Walking a two-helix minibinder through single and paired swaps against an AcrR-family regulator

The target is a transcriptional regulator of the AcrR family from Malacoplasma penetrans; proteins of this family are typically bacterial DNA-binding repressors. The binder is a 65-residue minibinder made of two helices. All structures and outcomes here are computed from modelled interfaces, not measured in an experiment.

Target sequence: MFCVKVLGVNMYEGNNVSAKASMNFLADALMNLLIKEKYINITISDLCEYAKLSRQTFYNVFESKSEILHYCLKREYEKQFKELSLNNEISIKDIINLFISFWNDNKQLLDNLINNQLEEIIVEEIRNCICLYTNHFVKKSNSKLQPYSTAMLAGALSQLQFVIFKNKNELSQQEIEALLIDFFNGNLYTL

Starting binder sequence: SFLERLERAYEEYLSARKRLREARVRVDDDGEGEEELKRARSSFFDAYAEFNFANALLIASLASS

Modelled complex:
Amino acid sequence: MFCVKVLGVNMYEGNNVSAKASMNFLADALMNLLIKEKYINITISDLCEYAKLSRQTFYNVFESKSEILHYCLKREYEKQFKELSLNNEISIKDIINLFISFWNDNKQLLDNLINNQLEEIIVEEIRNCICLYTNHFVKKSNSKLQPYSTAMLAGALSQLQFVIFKNKNELSQQEIEALLIDFFNGNLYTL
Amino acid sequence: SFLERLERAYEEYLSARKRLREARVRVDDDGEGEEELKRARSSFFDAYAEFNFANALLIASLASS
Repeated sequence: MFCVKVLGVNMYEGNNVSAKASMNFLADALMNLLIKEKYINITISDLCEYAKLSRQTFYNVFESKSEILHYCLKREYEKQFKELSLNNEISIKDIINLFISFWNDNKQLLDNLINNQLEEIIVEEIRNCICLYTNHFVKKSNSKLQPYSTAMLAGALSQLQFVIFKNKNELSQQEIEALLIDFFNGNLYTL
Repeated sequence: SFLERLERAYEEYLSARKRLREARVRVDDDGEGEEELKRARSSFFDAYAEFNFANALLIASLASS
């Protein structure tokens, strides 16, 4: 299921091996160039030269440079969540732990996005990932609330991760998990 | 109500996200519009902050009931 179109991101979604290889070459090119260049200074020509692809090949698989970043994140979270698609039930704790692991495993990419002022892409892809797994979490008696619960979970996860990265990851995985569970149980605030 | 606040915040967040995406594409394609991009980012994160706050209020209100 492709949550990307729900959020208005336009990416090539087919299973053409040649097109997917081009997407991967361009993703690798951008990730490598971001190590030493600011995002705004990286041109489509730079990407094509690095990937050894034509500009026409670029536009066959992406509409814009920023869509490569969406693909980079999607590729990574699909690796981690693919095995969970085989399970019948996913708890909120499972989702929390997968996002913590995703964040730790992709720290360099995420730091580069934050340092390049591209945080909205992270927000969007966290939401896309949660859309894939919302059916396993949301109780059926609350189905009309599902769009709100999806947004609430995505908001909490993405905002917390920004704070953690800005504060140099001082919290352990267990502390982050406990904080999020307390947040969702309503134990952090008095009204 | 807290739900009405969350609904309004979510709609503004979606609108700000769309404007930001469009502004970034223009900078990527034309190399121009960096001031518009800066304003769109500020609006996006303002809307995002309000959405997260409305989110937290709704969660807390449900837990206290």

The site on the target is mostly helical and mixes three kinds of surface. One is acidic, with E119, E120 and E124. Another is greasy and partly small, with Y148, A151, M152, G155 and F183, running on to Y189 and L191 near the chain's end. The third is a polar patch around Y39, K65 and S66. In the starting model, binder helix 1 brings L3, L6 and E7 to target Y148, R24 to E120 and D28 to K65. Helix 2 brings R41 to E119 and E120, Y48 to the G155 region, and F51, N55 and I59 to the greasy strip. Each step below is made on the parent, meaning the best design so far.

The first step pairs F51->Y + N55->D, both on helix 2. In the parent, F51 sits against target A151, while N55 touches M152 and its side chain hydrogen-bonds to that residue's backbone. Predicted binding is weaker, so the parent stays. Neither new side chain is placed reliably in the model. The swaps add a hydroxyl and a negative charge beside a greasy surface, which may be the trouble, but the pair can't be separated.

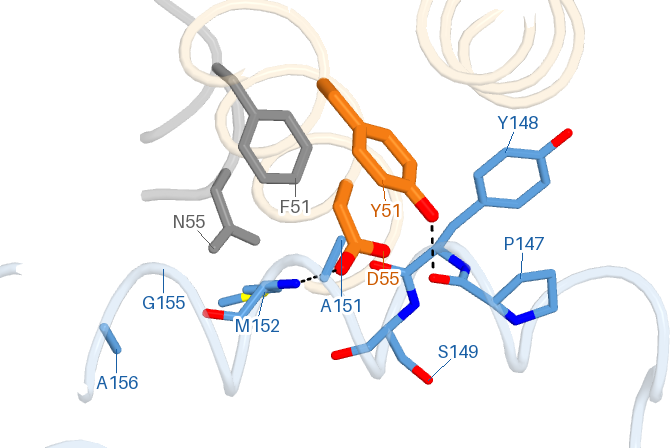
Close-up of F51->Y and N55->D, with the old side chains gray, the new ones orange and target residues including A151, M152 and G155 blue. These views use one predicted model apiece and draw its polar contacts as dashes; some don't hold up in repeat predictions, and the text doesn't count them.

The next step is N55->G alone, at the same M152 contact. Predicted binding is far stronger, and G55 is carried into the new parent. G55 itself only grazes M152. Elsewhere, F2 now reaches L191 and Y48 contacts A151, also bonding to its backbone, while Y48 loses S158, R17 loses E124 and F44 loses V123. Glycine usually loosens a helix, so a likely reason is size: with no side chain here, the neighbors may have more room to settle.

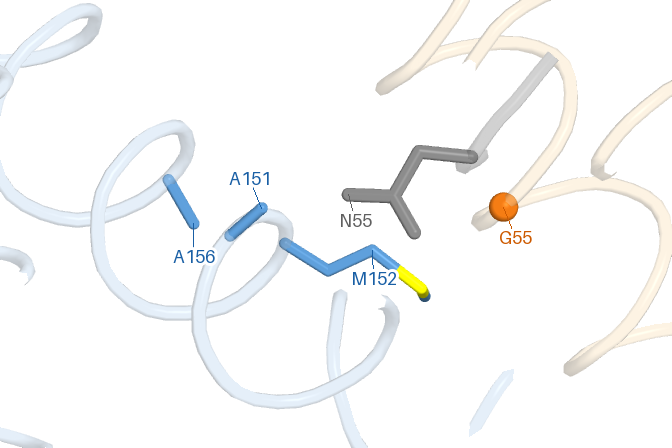
Close-up of N55->G beside target A151, M152 and A156.

Now N52->F, one turn earlier on helix 2, where N52 rests against target G155. This design is predicted to bind worse and is dropped. F52 actually touches more, reaching G155, A156 and F183, and binder R21 gains a salt bridge with E124, though F53 lets go of Y189. Extra contact is not extra affinity in this prediction; a large ring may simply be too bulky beside glycine and alanine.

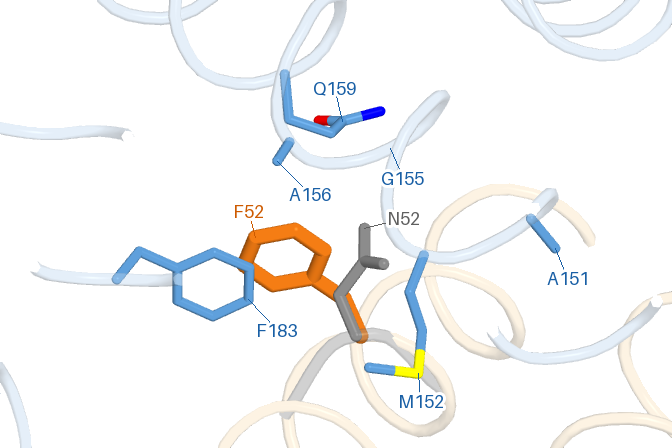
Close-up of N52->F near target G155, A156 and F183.

Two helix 1 swaps come together next: L6->A + D29->N. L6 lies on target Y148, and D29 has no lasting contact. The result is weaker predicted binding, and the parent is kept. A6 still meets Y148, and N29 gains a side-chain bond to the backbone of E63. Y10 also bonds to R127 and V25 reaches E63, but F2 loses L191 and Y48 loses A151. Alanine offers Y148 less greasy surface, which may contribute, though the pairing hides each swap's share.

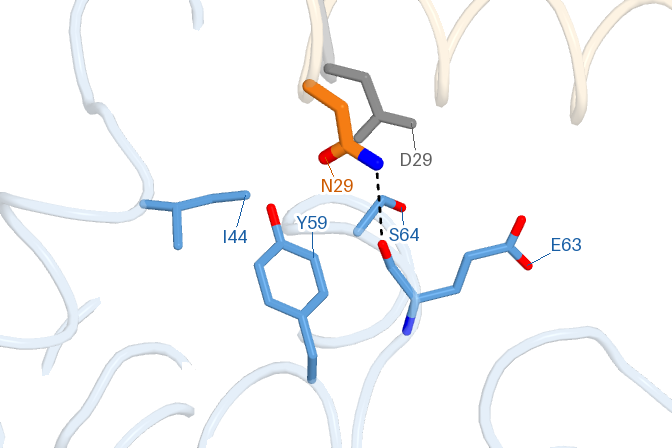
Close-up of D29->N near target I44, Y59, E63 and S64.

The following step is E7->T + A56->V. On helix 1, E7 lies along target Y148; on helix 2, A56 touches F183 and Y189. The pair is predicted to bind worse, so neither swap is kept. T7 makes only a glancing contact with Y148, and V56 holds Y189 but loses F183. Threonine's shorter side chain probably covers less of the tyrosine, but how much each swap costs is unknown.

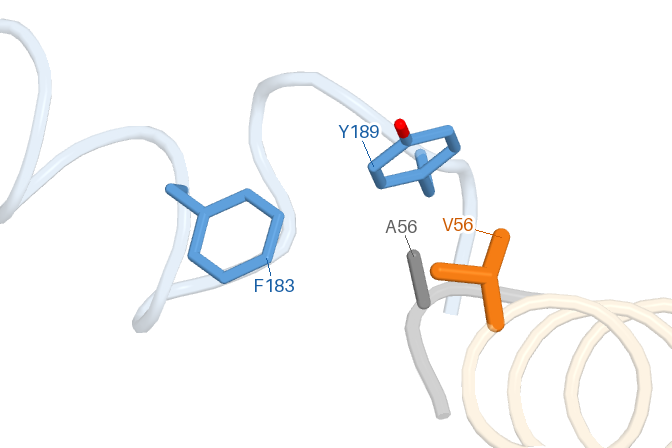
Close-up of A56->V beside target F183 and Y189.

Y10->F tests a helix 1 tyrosine that lies against target P147 and Y148. Predicted binding is essentially unchanged, and the parent keeps its tyrosine. F10 holds both contacts and adds A151, while R21 picks up a salt bridge with E124. The parent's Y10 hydroxyl makes no listed hydrogen bond, so it is plausible that losing it costs little.

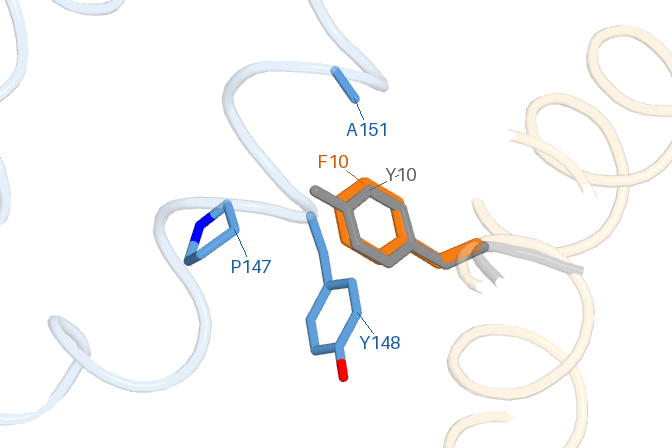
Close-up of Y10->F against target P147, Y148 and A151.

In I59->S, a greasy residue near the end of helix 2, touching target M152 and F184, becomes small and polar. The model sees no real difference in predicted binding, and I59 stays. S59 has no lasting contact with the target. On paper that is a loss, and the contacts don't explain why it comes free; perhaps this part of the interface carries little weight.

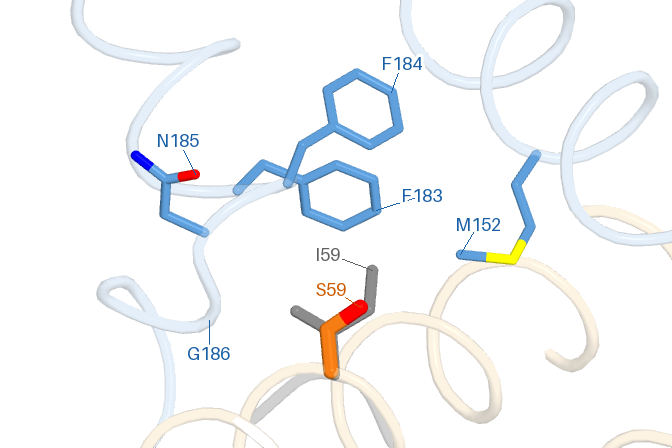
Close-up of I59->S near target M152, F183, F184, N185 and G186.

R21->L replaces a charged helix 1 residue that has no steady partner in the parent. The outcome is level with the parent, which is retained. L21 finds no steady partner either. With nothing lost or gained at the interface, a flat result is what one would expect.

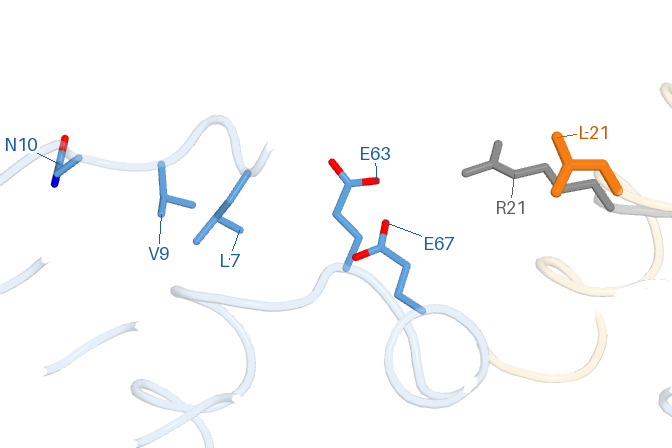
Close-up of R21->L near target L7, V9, N10, E63 and E67.

Two helix 2 phenylalanines change in the next step, F45->K + F51->P. F45 touches target E119 and E120, and F51 touches Y148, A151 and M152. Predicted binding is far weaker, and the parent stands. Neither new residue can be placed with confidence. Proline commonly disrupts the middle of a helix, so it is a reasonable suspect, but the data don't isolate it from the lysine.

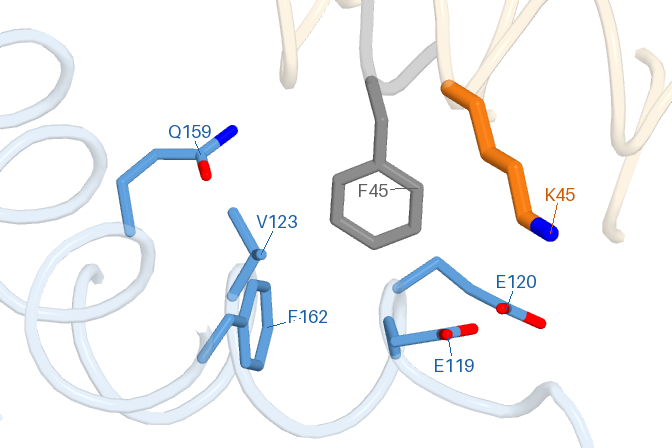
Close-up of F45->K beside target E119, E120, V123, Q159 and F162.

R24->L goes to the acidic patch. R24, on helix 1, makes a salt bridge with target E120, bonds to the backbone of Q117 and lies on L118. The leucine version is predicted to bind worse and is set aside. L24 keeps only L118. D28 gains a salt bridge with K65, but R41 loses its own with E120 and Y48 loses A151. The likely reason is charge: leucine can't pair with a glutamate or make the hydrogen bond.

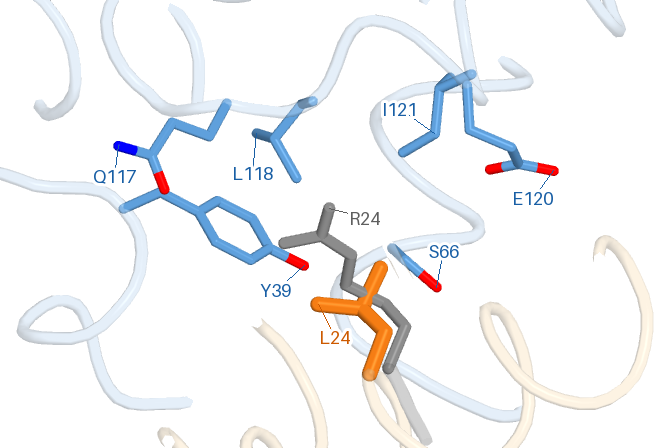
Close-up of R24->L near target Y39, S66, Q117, L118, E120 and I121.

The next pair is L6->V + F51->L, two greasy-for-greasy swaps. L6 sits on target Y148; F51 spans Y148, A151 and M152. Predicted binding is stronger, and both swaps enter the new parent. V6 still meets Y148, L51 now touches only M152, and Y10 gains A151. The contact list doesn't really account for the gain. Smaller greasy side chains may fit this surface better, but which swap helps can't be told.

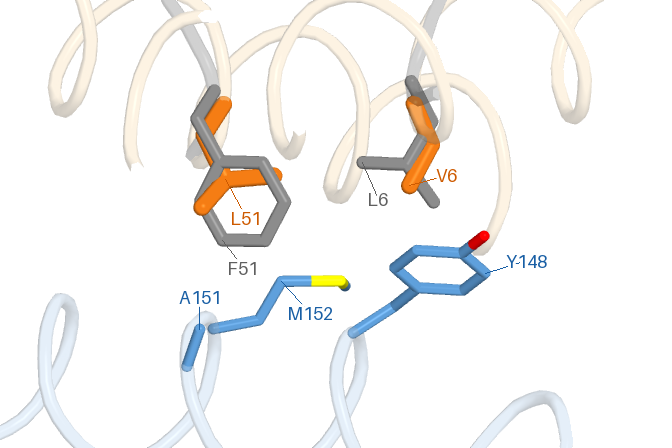
Close-up of L6->V and F51->L against target Y148, A151 and M152.

Both swaps in R17->K + D28->E preserve charge. R17 sits near target R127, a like charge, while D28 bonds to Y39 and the backbone of S66 and also touches K65. This combination gives weaker predicted binding, so the parent is unchanged. K17 gains a salt bridge with E124 but remains near R127. E28 keeps Y39 and loses both K65 and S66. Glutamate's extra length may suit this polar patch less well, though K17 changed too.

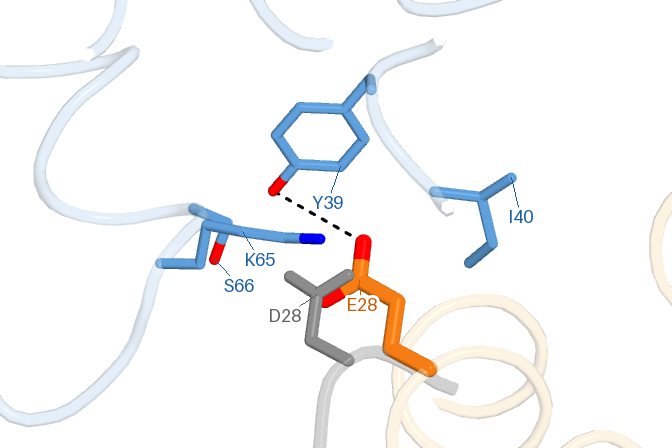
Close-up of D28->E beside target Y39, I40, K65 and S66.

R41->W is on helix 2, where R41 forms salt bridges with target E119 and E120 and bonds to the backbone of Q117. Predicted binding holds steady, and the arginine remains. W41 keeps the Q117 bond and lies against Q117 and E119, but both salt bridges are gone; F45 also reaches V123. The retained bond and the broad aromatic surface may make up for the lost charge pairs.

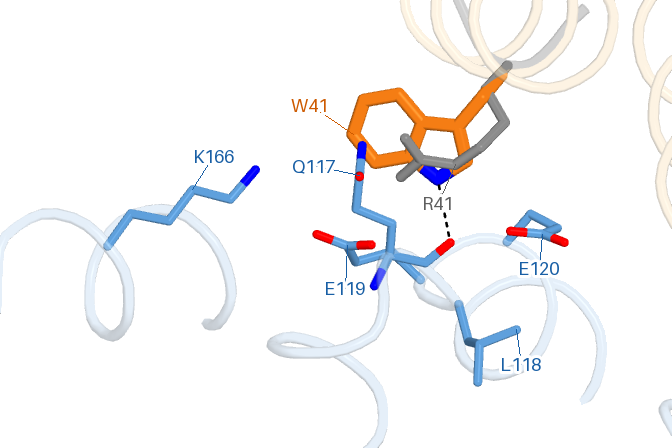
Close-up of R41->W near target Q117, L118, E119, E120 and K166.

S64->R is at the binder's C-terminal end, where S64 has no steady contact. The swap makes no meaningful difference to predicted binding, and serine is kept. R64 just brushes target Y189, T190 and L191. Such light contact, with no charge partner listed, would not be expected to add much.

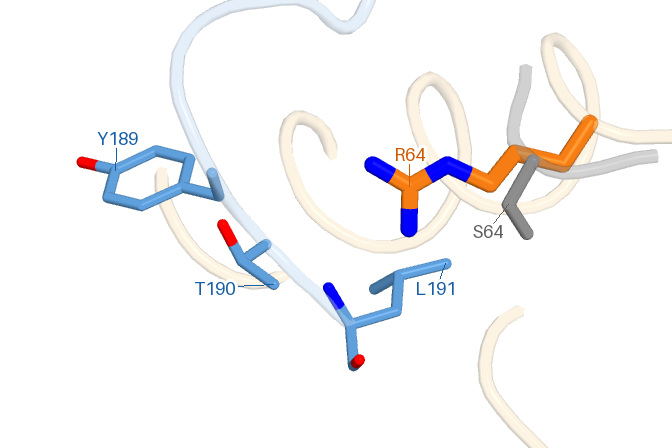
Close-up of S64->R near target Y189, T190 and L191.

A56->F returns to the helix 2 alanine that touches target F183 and Y189. The larger residue is predicted to bind worse, and A56 remains. F56 keeps Y189 but not F183, and three contacts vanish elsewhere: F2 with L191, L51 with M152 and N52 with G155. The ring's bulk is the probable cause, pushing out neighbors that alanine accommodates.

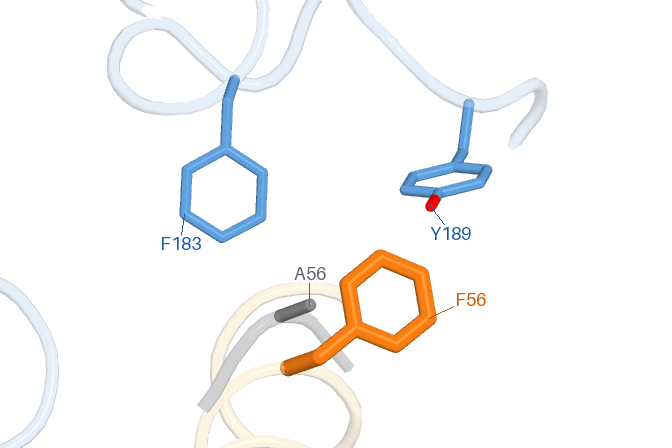
Close-up of A56->F beside target F183 and Y189.

The next step joins Y48->G + A60->K on helix 2. Y48 touches target V123, A151 and G155 and bonds to the backbones of A151 and G155; A60 lies on L191. Predicted binding is far weaker, and the parent carries on. G48 contacts nothing steadily. K60 does reach G186, bonding to its backbone, and keeps L191, while F44 gains V123, F2 loses L191 and A56 loses Y189. Losing all of tyrosine's contacts is the likelier problem, though the swaps weren't tested apart.

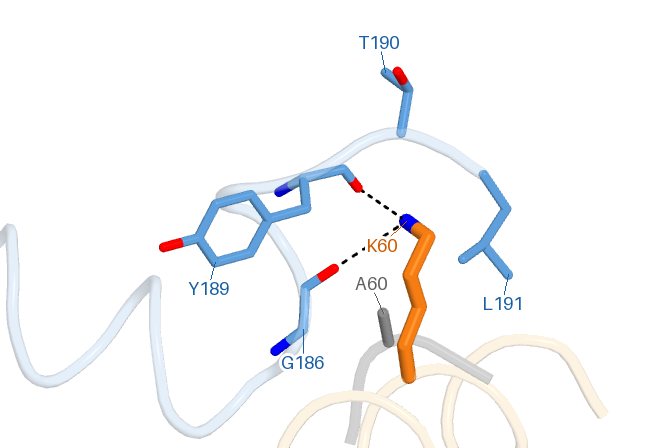
Close-up of A60->K near target G186, Y189, T190 and L191.

L3->F + Y48->Q revisits that tyrosine, along with L3, which only skims target L145. Predicted binding comes out about even, so the parent is not replaced. F3 has no lasting contact. Q48 still bonds to the backbone of A151 and touches G155 and Q159. Y13 and L51 gain A151, F45 gains Q159, and I59 loses M152. Glutamine is polar enough to keep a hydrogen bond here, which may be why this pair holds up.

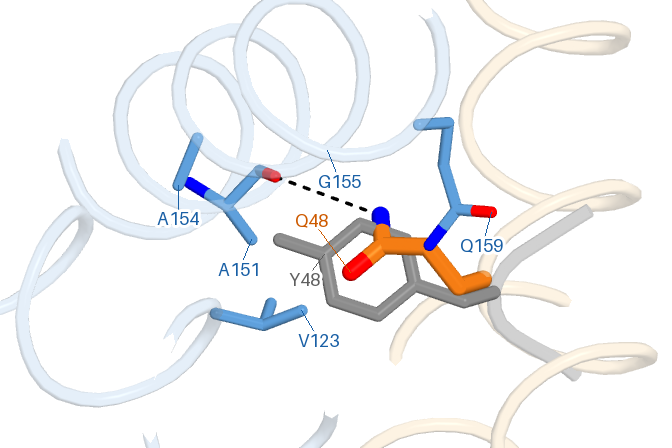
Close-up of Y48->Q near target V123, A151, A154, G155 and Q159.

The best design overall is therefore the start plus N55->G, L6->V and F51->L, and its predicted binding is far stronger than the start's.

Final binder sequence: SFLERVERAYEEYLSARKRLREARVRVDDDGEGEEELKRARSSFFDAYAELNFAGALLIASLASS

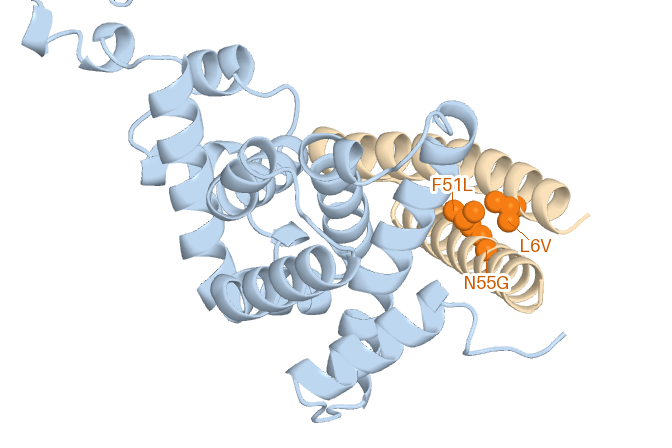
The whole final complex, with the target pale blue, the binder pale orange and the side chains that differ from the start shown as orange spheres.

So what does this target want from a binder, as far as the predictions go? Against the acidic patch, they favor a positive charge that can also hydrogen-bond at position 24, facing E120 and Q117. Position 41 is more forgiving, since tryptophan matches arginine there. Near Y39, K65 and S66, aspartate at 28 is the safer choice; glutamate came out worse, but only alongside another swap.

Against the greasy strip, small is often better. Glycine at 55 gives the clearest gain, and phenylalanine at 52 or 56 is predicted to hurt. Valine at 6 and leucine at 51 are favored as a pair, with their separate shares unknown. Position 10 needs an aromatic ring on Y148, with or without the hydroxyl, as far as was tried. Position 48 seems to want a side chain that can hydrogen-bond near A151 and G155: tyrosine and, in a paired test, glutamine both hold up, while glycine appears in a much weaker pair.

Positions 21, 59 and 64 tolerate the swaps tried, so they look like places to tune other properties. The things to avoid are bulk beside G155 and F183, loss of the charge at 24, and probably proline within helix 2. Above all, don't judge a swap by how much it touches: the largest gain here comes from removing a side chain, and a ring that touches more of the target is predicted to bind worse.